A nanobody against bacterial ribosomal protein uL24

The target was uL24, a protein of the large subunit of the bacterial ribosome. All structures and binding effects described here were computed, and none has been tested experimentally.

Target sequence: MLKTVKAKRAVEKPHIKKDDTVVILTGDDAGKKGRVLQVNPAKGQAYVEGVNYTKRHQKPSKKIGKGGIIQKEGPVTLSRVGLLCTKCNKVTRATIVVQNGETSRICKLCNEPIGRK

Starting nanobody: QVQLVESGGGSVQAGGSLRLSCAASGSTSSILILGWFRQAPGKEREGVAALLIDVGPGYYANSVKGRFTVSLDNAKNTVYLQMNSLKPEDTALYYCAAMPLDSSDPSPGSLKFYWGQGTQVTVSA

In silico complex, binder last:
């Protein structure tokens, strides 16, 4: 009871899933839009297509051949993204609702479920 | 079309405060995001603070969180940036920006923004 209430209160940020379209709201990548490639809920981070490229040393391999410096998406803090609602086509936040053991995301602007599940 | 008019820039000593204003006019009913960007010499433009209209509290870059506050006067379509505890590294050209509703293109990329003319903020040590 107490633990559940505190945990839910501590996680008031939008619930972002793989394949959502998001907009970066602040920072160096603010104004960029992209598809979520991966989410790390424990760190509160996501990887967004075309956003926050970082330079990495790529070691030589069969697939790559010569190594070198490459750019790949780095993490983006989930607290800095807005969710594109597929129902109203607006940038929003989602409220997490659990009903009958199923989780759904409700758009704060149009109050419709976001996504199929 | 949306027009943005900024005011409130200037020079201030470190530790001081400034309040920027940005009045939006024109076809403002379609605006979803109002925000502030800044660009210091030799650096890329950075989103400092943003509001999602009708959604909730503002969003902030880590470098300004706790010191800057973005707010909106809906009646005047004016967004403010209250900047407290200013540091020399806050010196930059500050831009107001507005994003309209049309997010119909799902491709990765940058959203189209309406931009103000920019207002200079200079913080001396």
């Amino acid at each position: 009871m107490l633990k559940t209430v505190k945990a839910k209160r501590a996680v008031e940020k939008p619930h972002i899933k793989k394949d959502d379209t998001v907009v970066i709201l602040t920072g160096d990548d603010a104004g960029k839009k992209g598809r979520v490639l991966q989410v790390n809920p424990a760190k509160g981070q996501a990887y967004v297509e075309g956003v926050n490229y970082t330079k990495r040393h790529q070691k030589p391999s069969k697939k790559i051949g010569k190594g070198g410096i490459i750019q790949k998406e780095g993490p983006v803090t989930l607290s800095r993204v807005g969710l594109l609602c597929t129902k109203c086509n607006k940038v929003t936040r989602a409220t997490i609702v659990v009903q009958n053991g199923e989780t759904s995301r409700i758009c704060k602007l149009c109050n419709e479920p976001i996504g199929r599940k | 079309q949306v027009q943005l008019v900024e005011s409130g820039g200037g020079s201030v000593q470190a530790g001081g405060s400034l309040r920027l204003s940005c009045a939006a006019s024109g076809s403002t009913s379609s605006i979803l995001i109002l925000g502030w960007f800044r660009q210091a010499p030799g650096k890329e433009r950075e989103g400092v603070a943003a509001l999602l209209i009708d959604v909730g509290p503002g969003y902030y870059a880590n470098s300004v969180k706790g010191r800057f506050t973005v707010s909106l006067d809906n009646a005047k379509n004016t967004v403010y940036l209250q900047m407290n505890s200013l540091k020399p590294e806050d010196t930059a050209l500050y831009y107001c920006a507005a994003m309209p509703l049309d997010s119909s293109d799902p491709s990765p990329g940058s959203l189209k923004f309406y931009w103000g003319q920019g207002t200079q903020v200079t913080v001396s040590a």

Numbering is sequential along each chain, without an antibody scheme. Mutations always refer to the nanobody, and the parent is the best design so far.

In the starting design, CDR1 rested on target Lys90 and Val91, while CDR2 covered target Leu25, Val91, Arg93 and Leu109. CDR3 ran alongside target Gly31 and Lys33, pairing with their backbone. The framework also took part, with nanobody Phe37 against target Ala30 and nanobody Gly47 hydrogen-bonded to target Gly27.

Variant 1. The mutations were Tyr59 to Asp, Leu111 to Arg and Phe113 to Tyr. Tyr59 had contacted target Leu25, Ser79 and Arg93, Leu111 target Val23 and Lys33, and Phe113 target Gly31. Predicted affinity decreased sharply, and no reliable pose emerged. Replacing two largely nonpolar contacts with charges may have been costly.

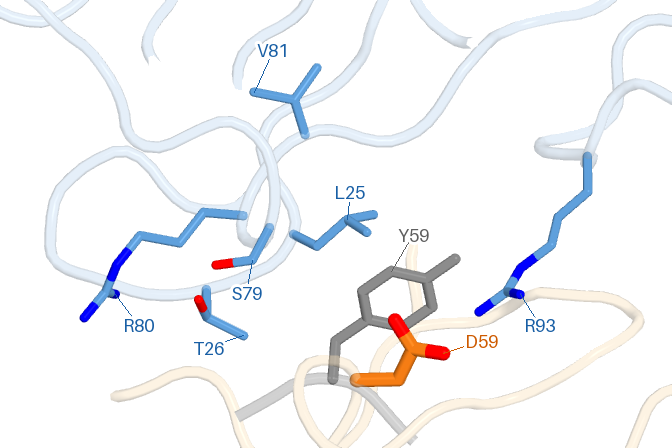
Tyr59 to Asp near target Leu25, Ser79 and Arg93, with the old side chain gray, the new one orange and target residues blue. Throughout, dashed lines are the polar contacts of just the one model drawn; the description keeps to bonds found in a majority of the models.

Variant 2. Ile33, against target Val91, was changed to Leu, along with Gly109 to Arg and Ser110 to Arg. Gly109 had a backbone hydrogen bond with target Lys33, and Ser110 grazed target Gly31 and Lys32. This was a much poorer predicted binder, with an uncertain placement. Two arginines beside two target lysines may have brought too much positive charge.

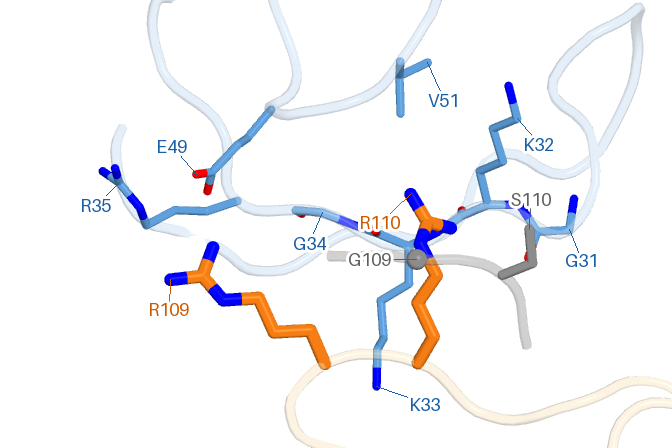
Gly109 to Arg and Ser110 to Arg, laid onto the parent's pose near target Lys32 and Lys33.

Variant 3. Val55 to Ile altered a contact with target Arg93 and Leu109. It came with Ser107 to Arg and Gly109 to Pro, at positions that respectively brushed and hydrogen-bonded target Lys33. The predicted effect was strongly negative, leaving no dependable pose. Proline lacks an amide hydrogen and restricts the backbone, so it may have disturbed the pairing with Lys33.

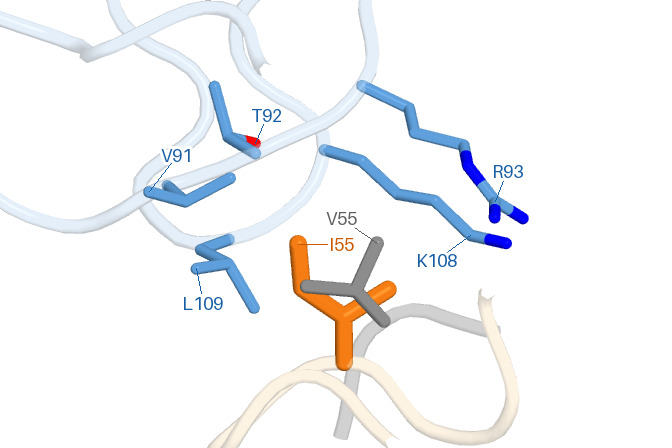
Val55 to Ile beside target Thr92, Arg93 and Leu109.

Variant 4. Asp54 to Asn and Ser107 to Thr changed residues that only skimmed target Leu109 and Lys33, respectively. The pair was predicted to destabilize the complex greatly, and no pose could be trusted. Such faint contacts do not explain this, although losing a negative charge near target Lys90 might have mattered.

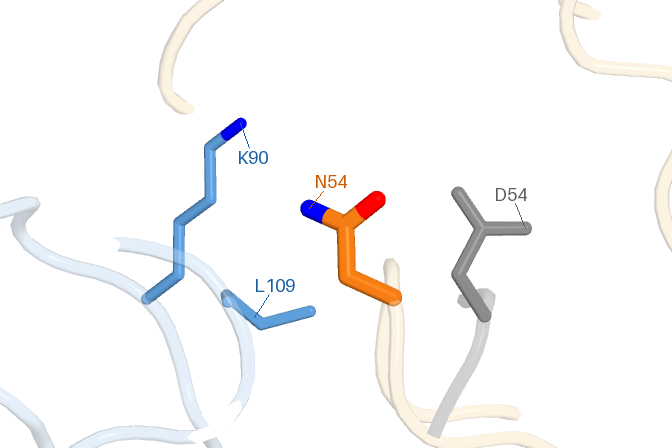
Asp54 to Asn near target Lys90 and Leu109.

Variant 5. Leu32 to Tyr replaced a contact with target Lys90, and Ala50 to Pro a marginal one with target Leu25 and Thr26. Predicted affinity decreased, and the binding geometry was unresolved. The ring may have fitted poorly, or proline may have strained the strand leading into CDR2.

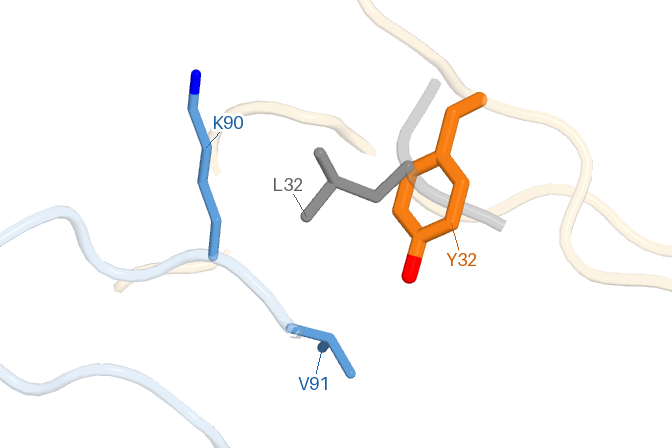
Leu32 to Tyr, laid onto the parent's pose beside target Lys90 and Val91.

Variant 6. This combined Leu32 to Asn, Pro57 to Glu and Ser107 to Pro. Leu32 had leaned on target Lys90, while the other two hardly reached target Arg93 and Lys33, respectively. It was a better predicted binder and became the parent. Asn32 hydrogen-bonded to the backbone of target Val91, Glu57 formed a salt bridge with target Arg93, and Pro107 settled against target Lys33 and Gly34. Nanobody Asp54 also gained a salt bridge with target Lys90. The added polar pairing plausibly suited this basic surface, but no mutation could be credited alone.

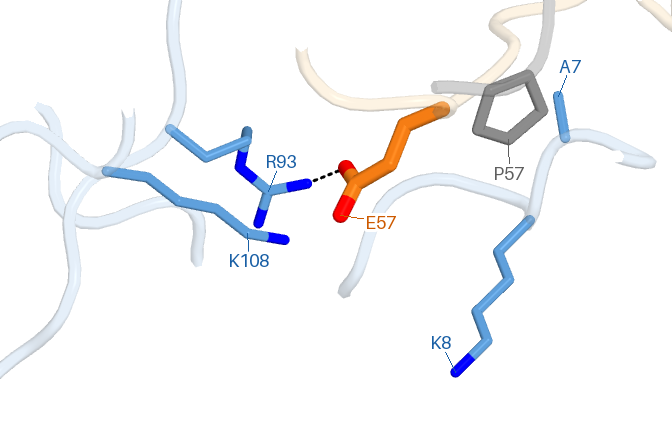
Pro57 to Glu among target Lys8, Arg93 and Lys108.

Variant 7. Gly56 to Asp, Leu101 to Asn and Leu111 to Ile came next. Gly56 had grazed target Ala7 and Lys8, Leu101 had touched target Leu84 and Lys90, and Leu111 had covered target Val23, Gly31 and Lys33. Predicted affinity was essentially unchanged, so the parent stayed. Asp56 reached target Lys3, and Asn101 retained only Lys90. Ile111 kept all of leucine's contacts, suggesting that either aliphatic side chain fitted.

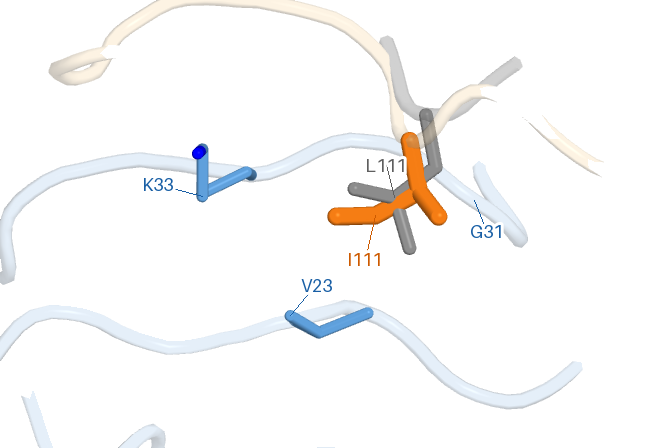
Leu111 to Ile against target Val23, Gly31 and Lys33.

Variant 8. Ala50 to Glu and Pro108 to Arg replaced contacts with target Leu25 and Glu49, respectively. The predicted effect was neutral, but the nanobody adopted a different pose. Glu50 formed salt bridges with target Arg9 and Arg93, while Arg108 found no stable partner. The result therefore said little about either mutation in the parent's pose.

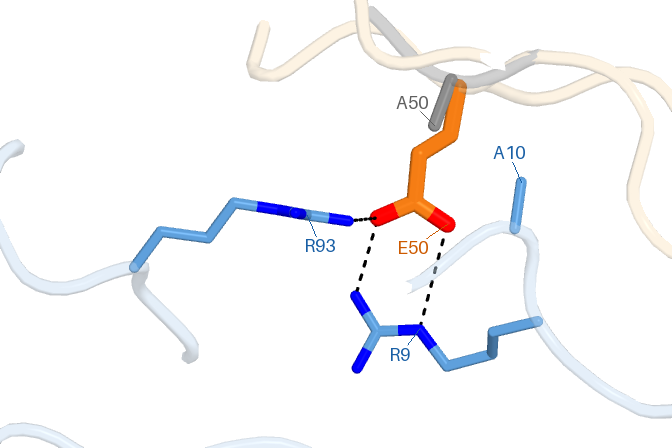
Ala50 to Glu near target Arg9 and Arg93, with the old binder laid onto the new pose.

Variant 9. The mutations were Asn32 to Leu, Gly58 to Ala and Pro108 to Ser. Asn32 and Gly58 had hydrogen-bonded to the backbone of target Val91 and Lys8, respectively, and Pro108 had touched target Glu49. Predicted affinity fell steeply. Leu32 kept only its contact with target Lys90, and Ala58 and Ser108 made just glancing contacts. Leucine's side chain cannot hydrogen-bond, which probably accounted for part of the loss.

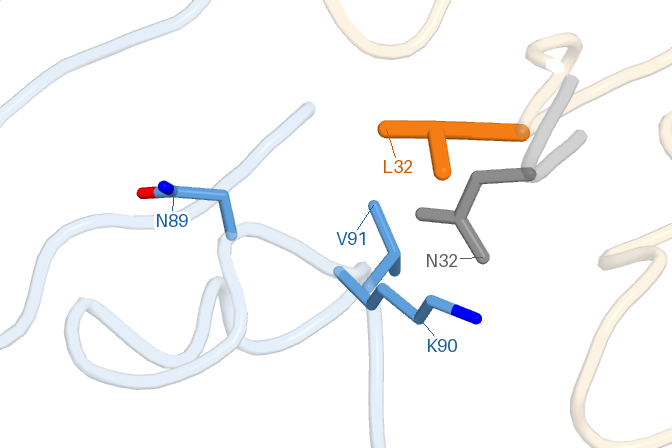
Asn32 to Leu beside target Asn89, Lys90 and Val91.

Variant 10. Gly58 to Tyr changed the residue paired with the backbone of target Lys8, and Asp102 to Glu one that brushed target Lys33. The variant was neither a better nor a poorer predicted binder. Tyr58 had no persistent contact, and Glu102 skimmed target Asn89. The bond to Lys8 thus appeared dispensable.

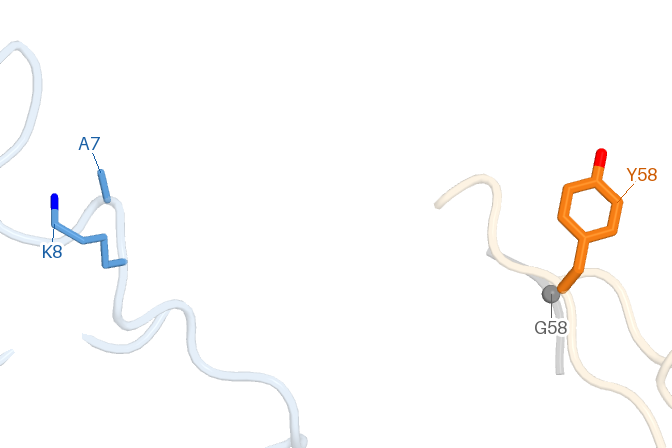
Gly58 to Tyr near target Ala7 and Lys8.

Variant 11. Leu52 to Tyr, Asp54 to Lys and Gly58 to Val were made together. Leu52 had rested on target Leu25 and Val91, Asp54 had paired with target Lys90, and Gly58 with the backbone of target Lys8. The complex was predicted to be much less stable, with no credible pose. Lys54 would be expected to repel Lys90, and Tyr52 may have crowded the hydrophobic patch.

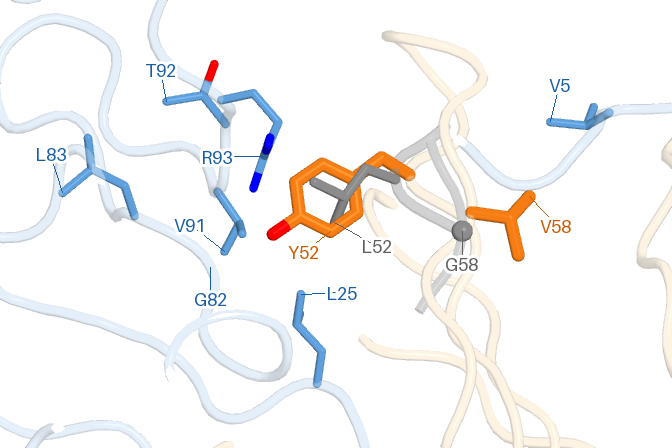
Leu52 to Tyr and Gly58 to Val, with target Val5, Leu25, Val91 and Arg93.

Variant 12. Leu51 to Gly and Pro107 to Ala shortened side chains that had touched target Ala7 and target Lys33 and Gly34, respectively. The predicted effect was negative. Gly51 lost contact, Ala107 scarcely reached Lys33, and several neighboring contacts with the target's N-terminal segment disappeared. Both mutations may have reduced packing and loosened the backbone.

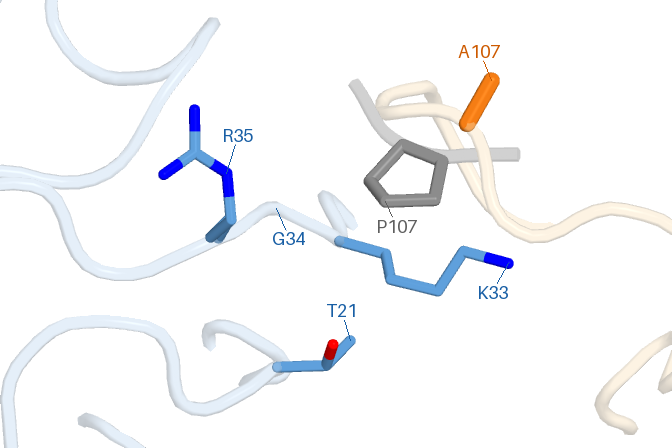
Pro107 to Ala near target Lys33, Gly34 and Arg35.

Variant 13. Leu101, against target Leu84 and Lys90, was changed to Val, together with Ser103 to Pro, where there had been no steady contact. The pair was predicted to stabilize the complex, and this became the parent. Val101 kept Leu84, Pro103 met target Asn89, and nanobody Ile33 gained contact with target Leu25. Both new residues restrict the backbone, so they may have held CDR3 in a suitable shape.

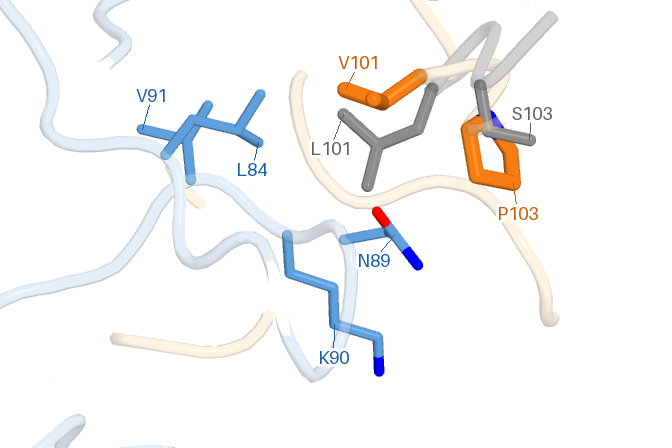
Leu101 to Val and Ser103 to Pro beside target Leu84, Asn89 and Lys90.

Variant 14. Gly109 to Thr and Ser110 to Arg changed the backbone partner of target Lys33 and a residue grazing target Gly31 and Lys32. Predicted affinity held steady, and neither was kept. Thr109 preserved the backbone bond. Arg110 hydrogen-bonded to the backbone of target Ala30 but lay close to Lys32, so repulsion may have offset the gain.

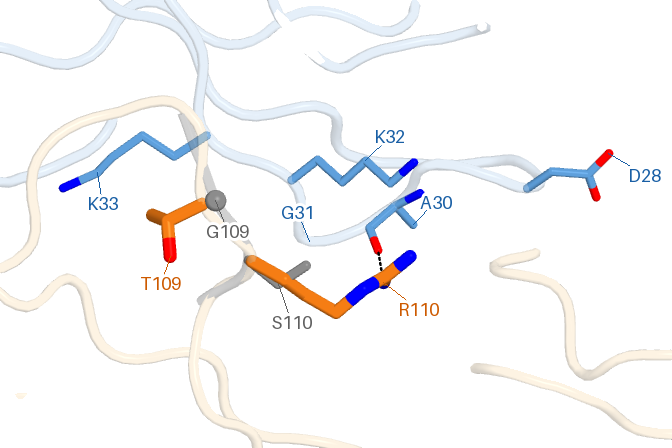
Gly109 to Thr and Ser110 to Arg near target Ala30, Lys32 and Lys33.

Variant 15. Gly109 to Thr and Ser110 to Arg were repeated along the same target segment, adding Gly56 to Pro at a position that skimmed target Val5. The predicted effect was again neutral. The CDR3 contacts recurred, and Pro56 formed a backbone hydrogen bond with target Lys8. Comparison with variant 14 suggested that this bond added little.

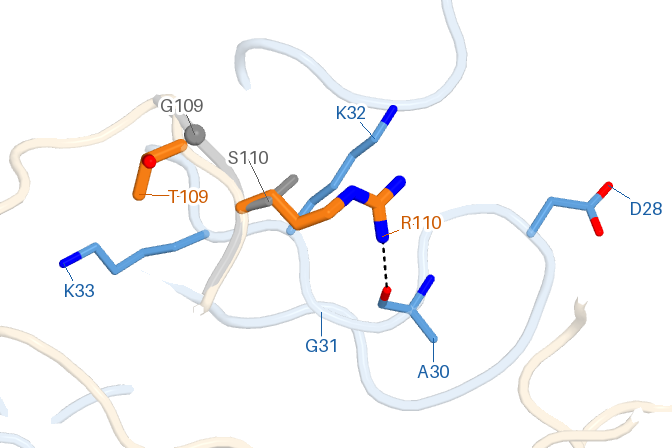
Ser110 to Arg and Gly109 to Thr along target Ala30 through Lys33.

Variant 16. Leu51 to Phe enlarged a residue that only brushed target Val5, and Pro108 to Leu replaced the contact with target Glu49. The result was a poorer predicted binder. Phe51 reached target Ala7, and Leu108 touched target Gly34 and Glu49, but nanobody Asp105 and Pro107 lost their contacts with target Lys33. Removing the proline may have shifted the loop.

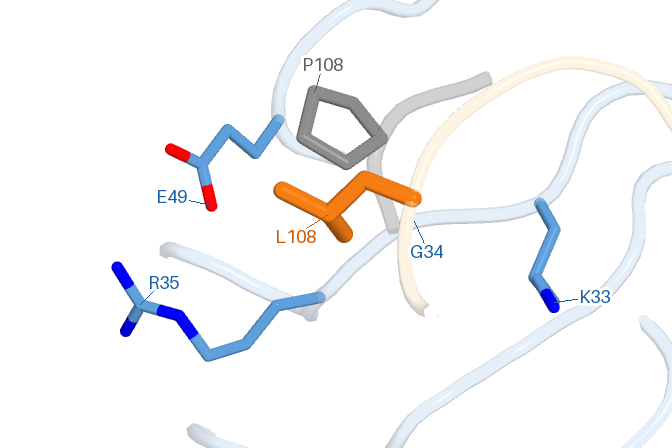
Pro108 to Leu near target Lys33, Gly34 and Glu49.

Variant 17. Ala50 to Thr and Pro103 to His altered contacts with target Leu25 and Asn89, respectively. Predicted affinity decreased. Thr50 added a hydrogen bond to the backbone of Leu25, but His103 made no lasting contact, and nanobody Ile33 lost Leu25. The missing proline and lost packing may have outweighed the new bond.

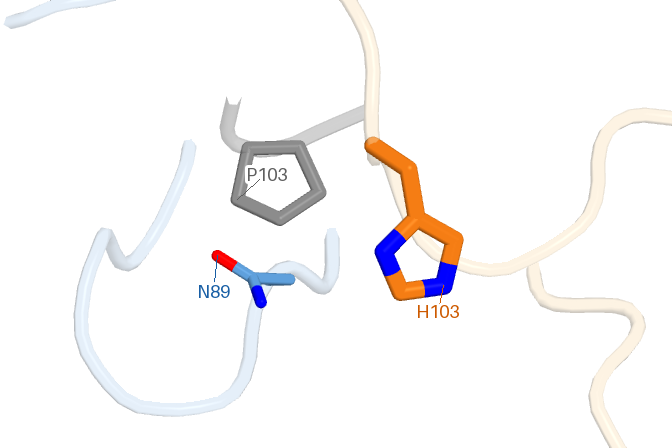
Pro103 to His near target Asn89.

Variant 18. Leu52 to Ala trimmed the residue on target Leu25 and Val91, while Glu57 to Leu removed the charge paired with target Arg93. Predicted affinity remained about the same. Ala52 kept only Val91, Leu57 lay against target Lys8, and CDR2 gained backbone bonds to target Lys8 and Ala10. These may have compensated, so the salt bridge did not appear essential.

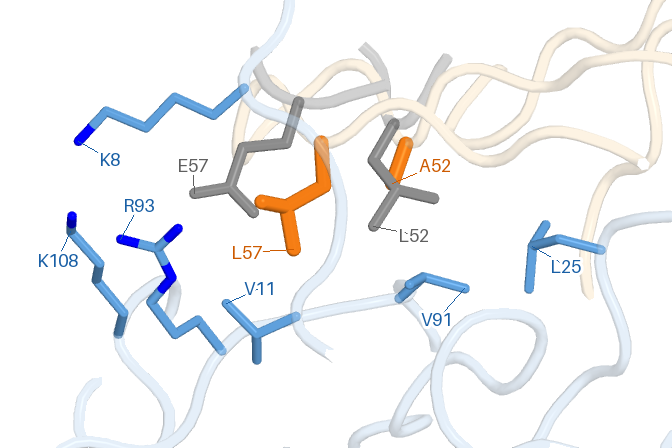
Glu57 to Leu and Leu52 to Ala, with target Lys8, Leu25, Val91 and Arg93.

The best design was variant 13, carrying Leu32 to Asn, Pro57 to Glu, Leu101 to Val, Ser103 to Pro and Ser107 to Pro. It was a far better predicted binder than the start, with a confidently modeled interface.

Final nanobody: QVQLVESGGGSVQAGGSLRLSCAASGSTSSINILGWFRQAPGKEREGVAALLIDVGEGYYANSVKGRFTVSLDNAKNTVYLQMNSLKPEDTALYYCAAMPVDPSDPPPGSLKFYWGQGTQVTVSA

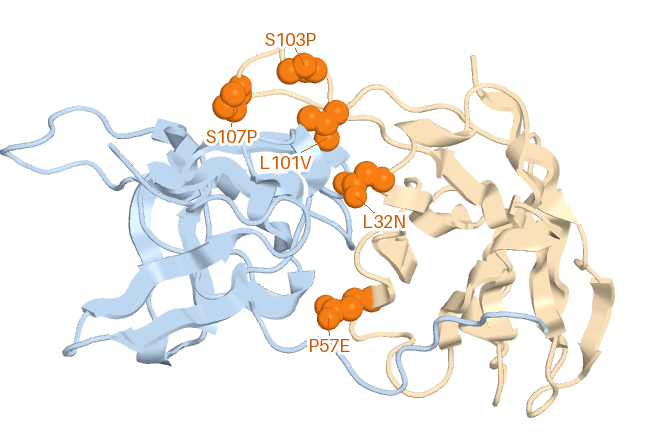
The final complex, with the target pale blue, the nanobody pale orange and side chains that differ from the start as orange spheres.

The predictions favored aliphatic residues at nanobody positions 33 and 52 over target Leu25 and Val91, with Tyr59 alongside, and Leu or Ile at 111 over target Val23. Along the basic edge, they favored nanobody Asn32 bonding to the backbone of target Val91 and Asp54 facing target Lys90, while Glu57 at target Arg93 was replaceable. In CDR3, they favored backbone pairing with target Gly31 and Lys33, supported by nanobody Val101 and prolines at 103, 107 and 108.

Because mutations came in groups, the cautions are tentative. The predictions argued against removing the negative charge at nanobody position 54, putting charges at 59 and 111, tyrosine at 32 or 52, proline at 50 or 109, and paired arginines beside target Lys32 and Lys33. Extra bonds to the target's N-terminal segment brought no clear predicted benefit.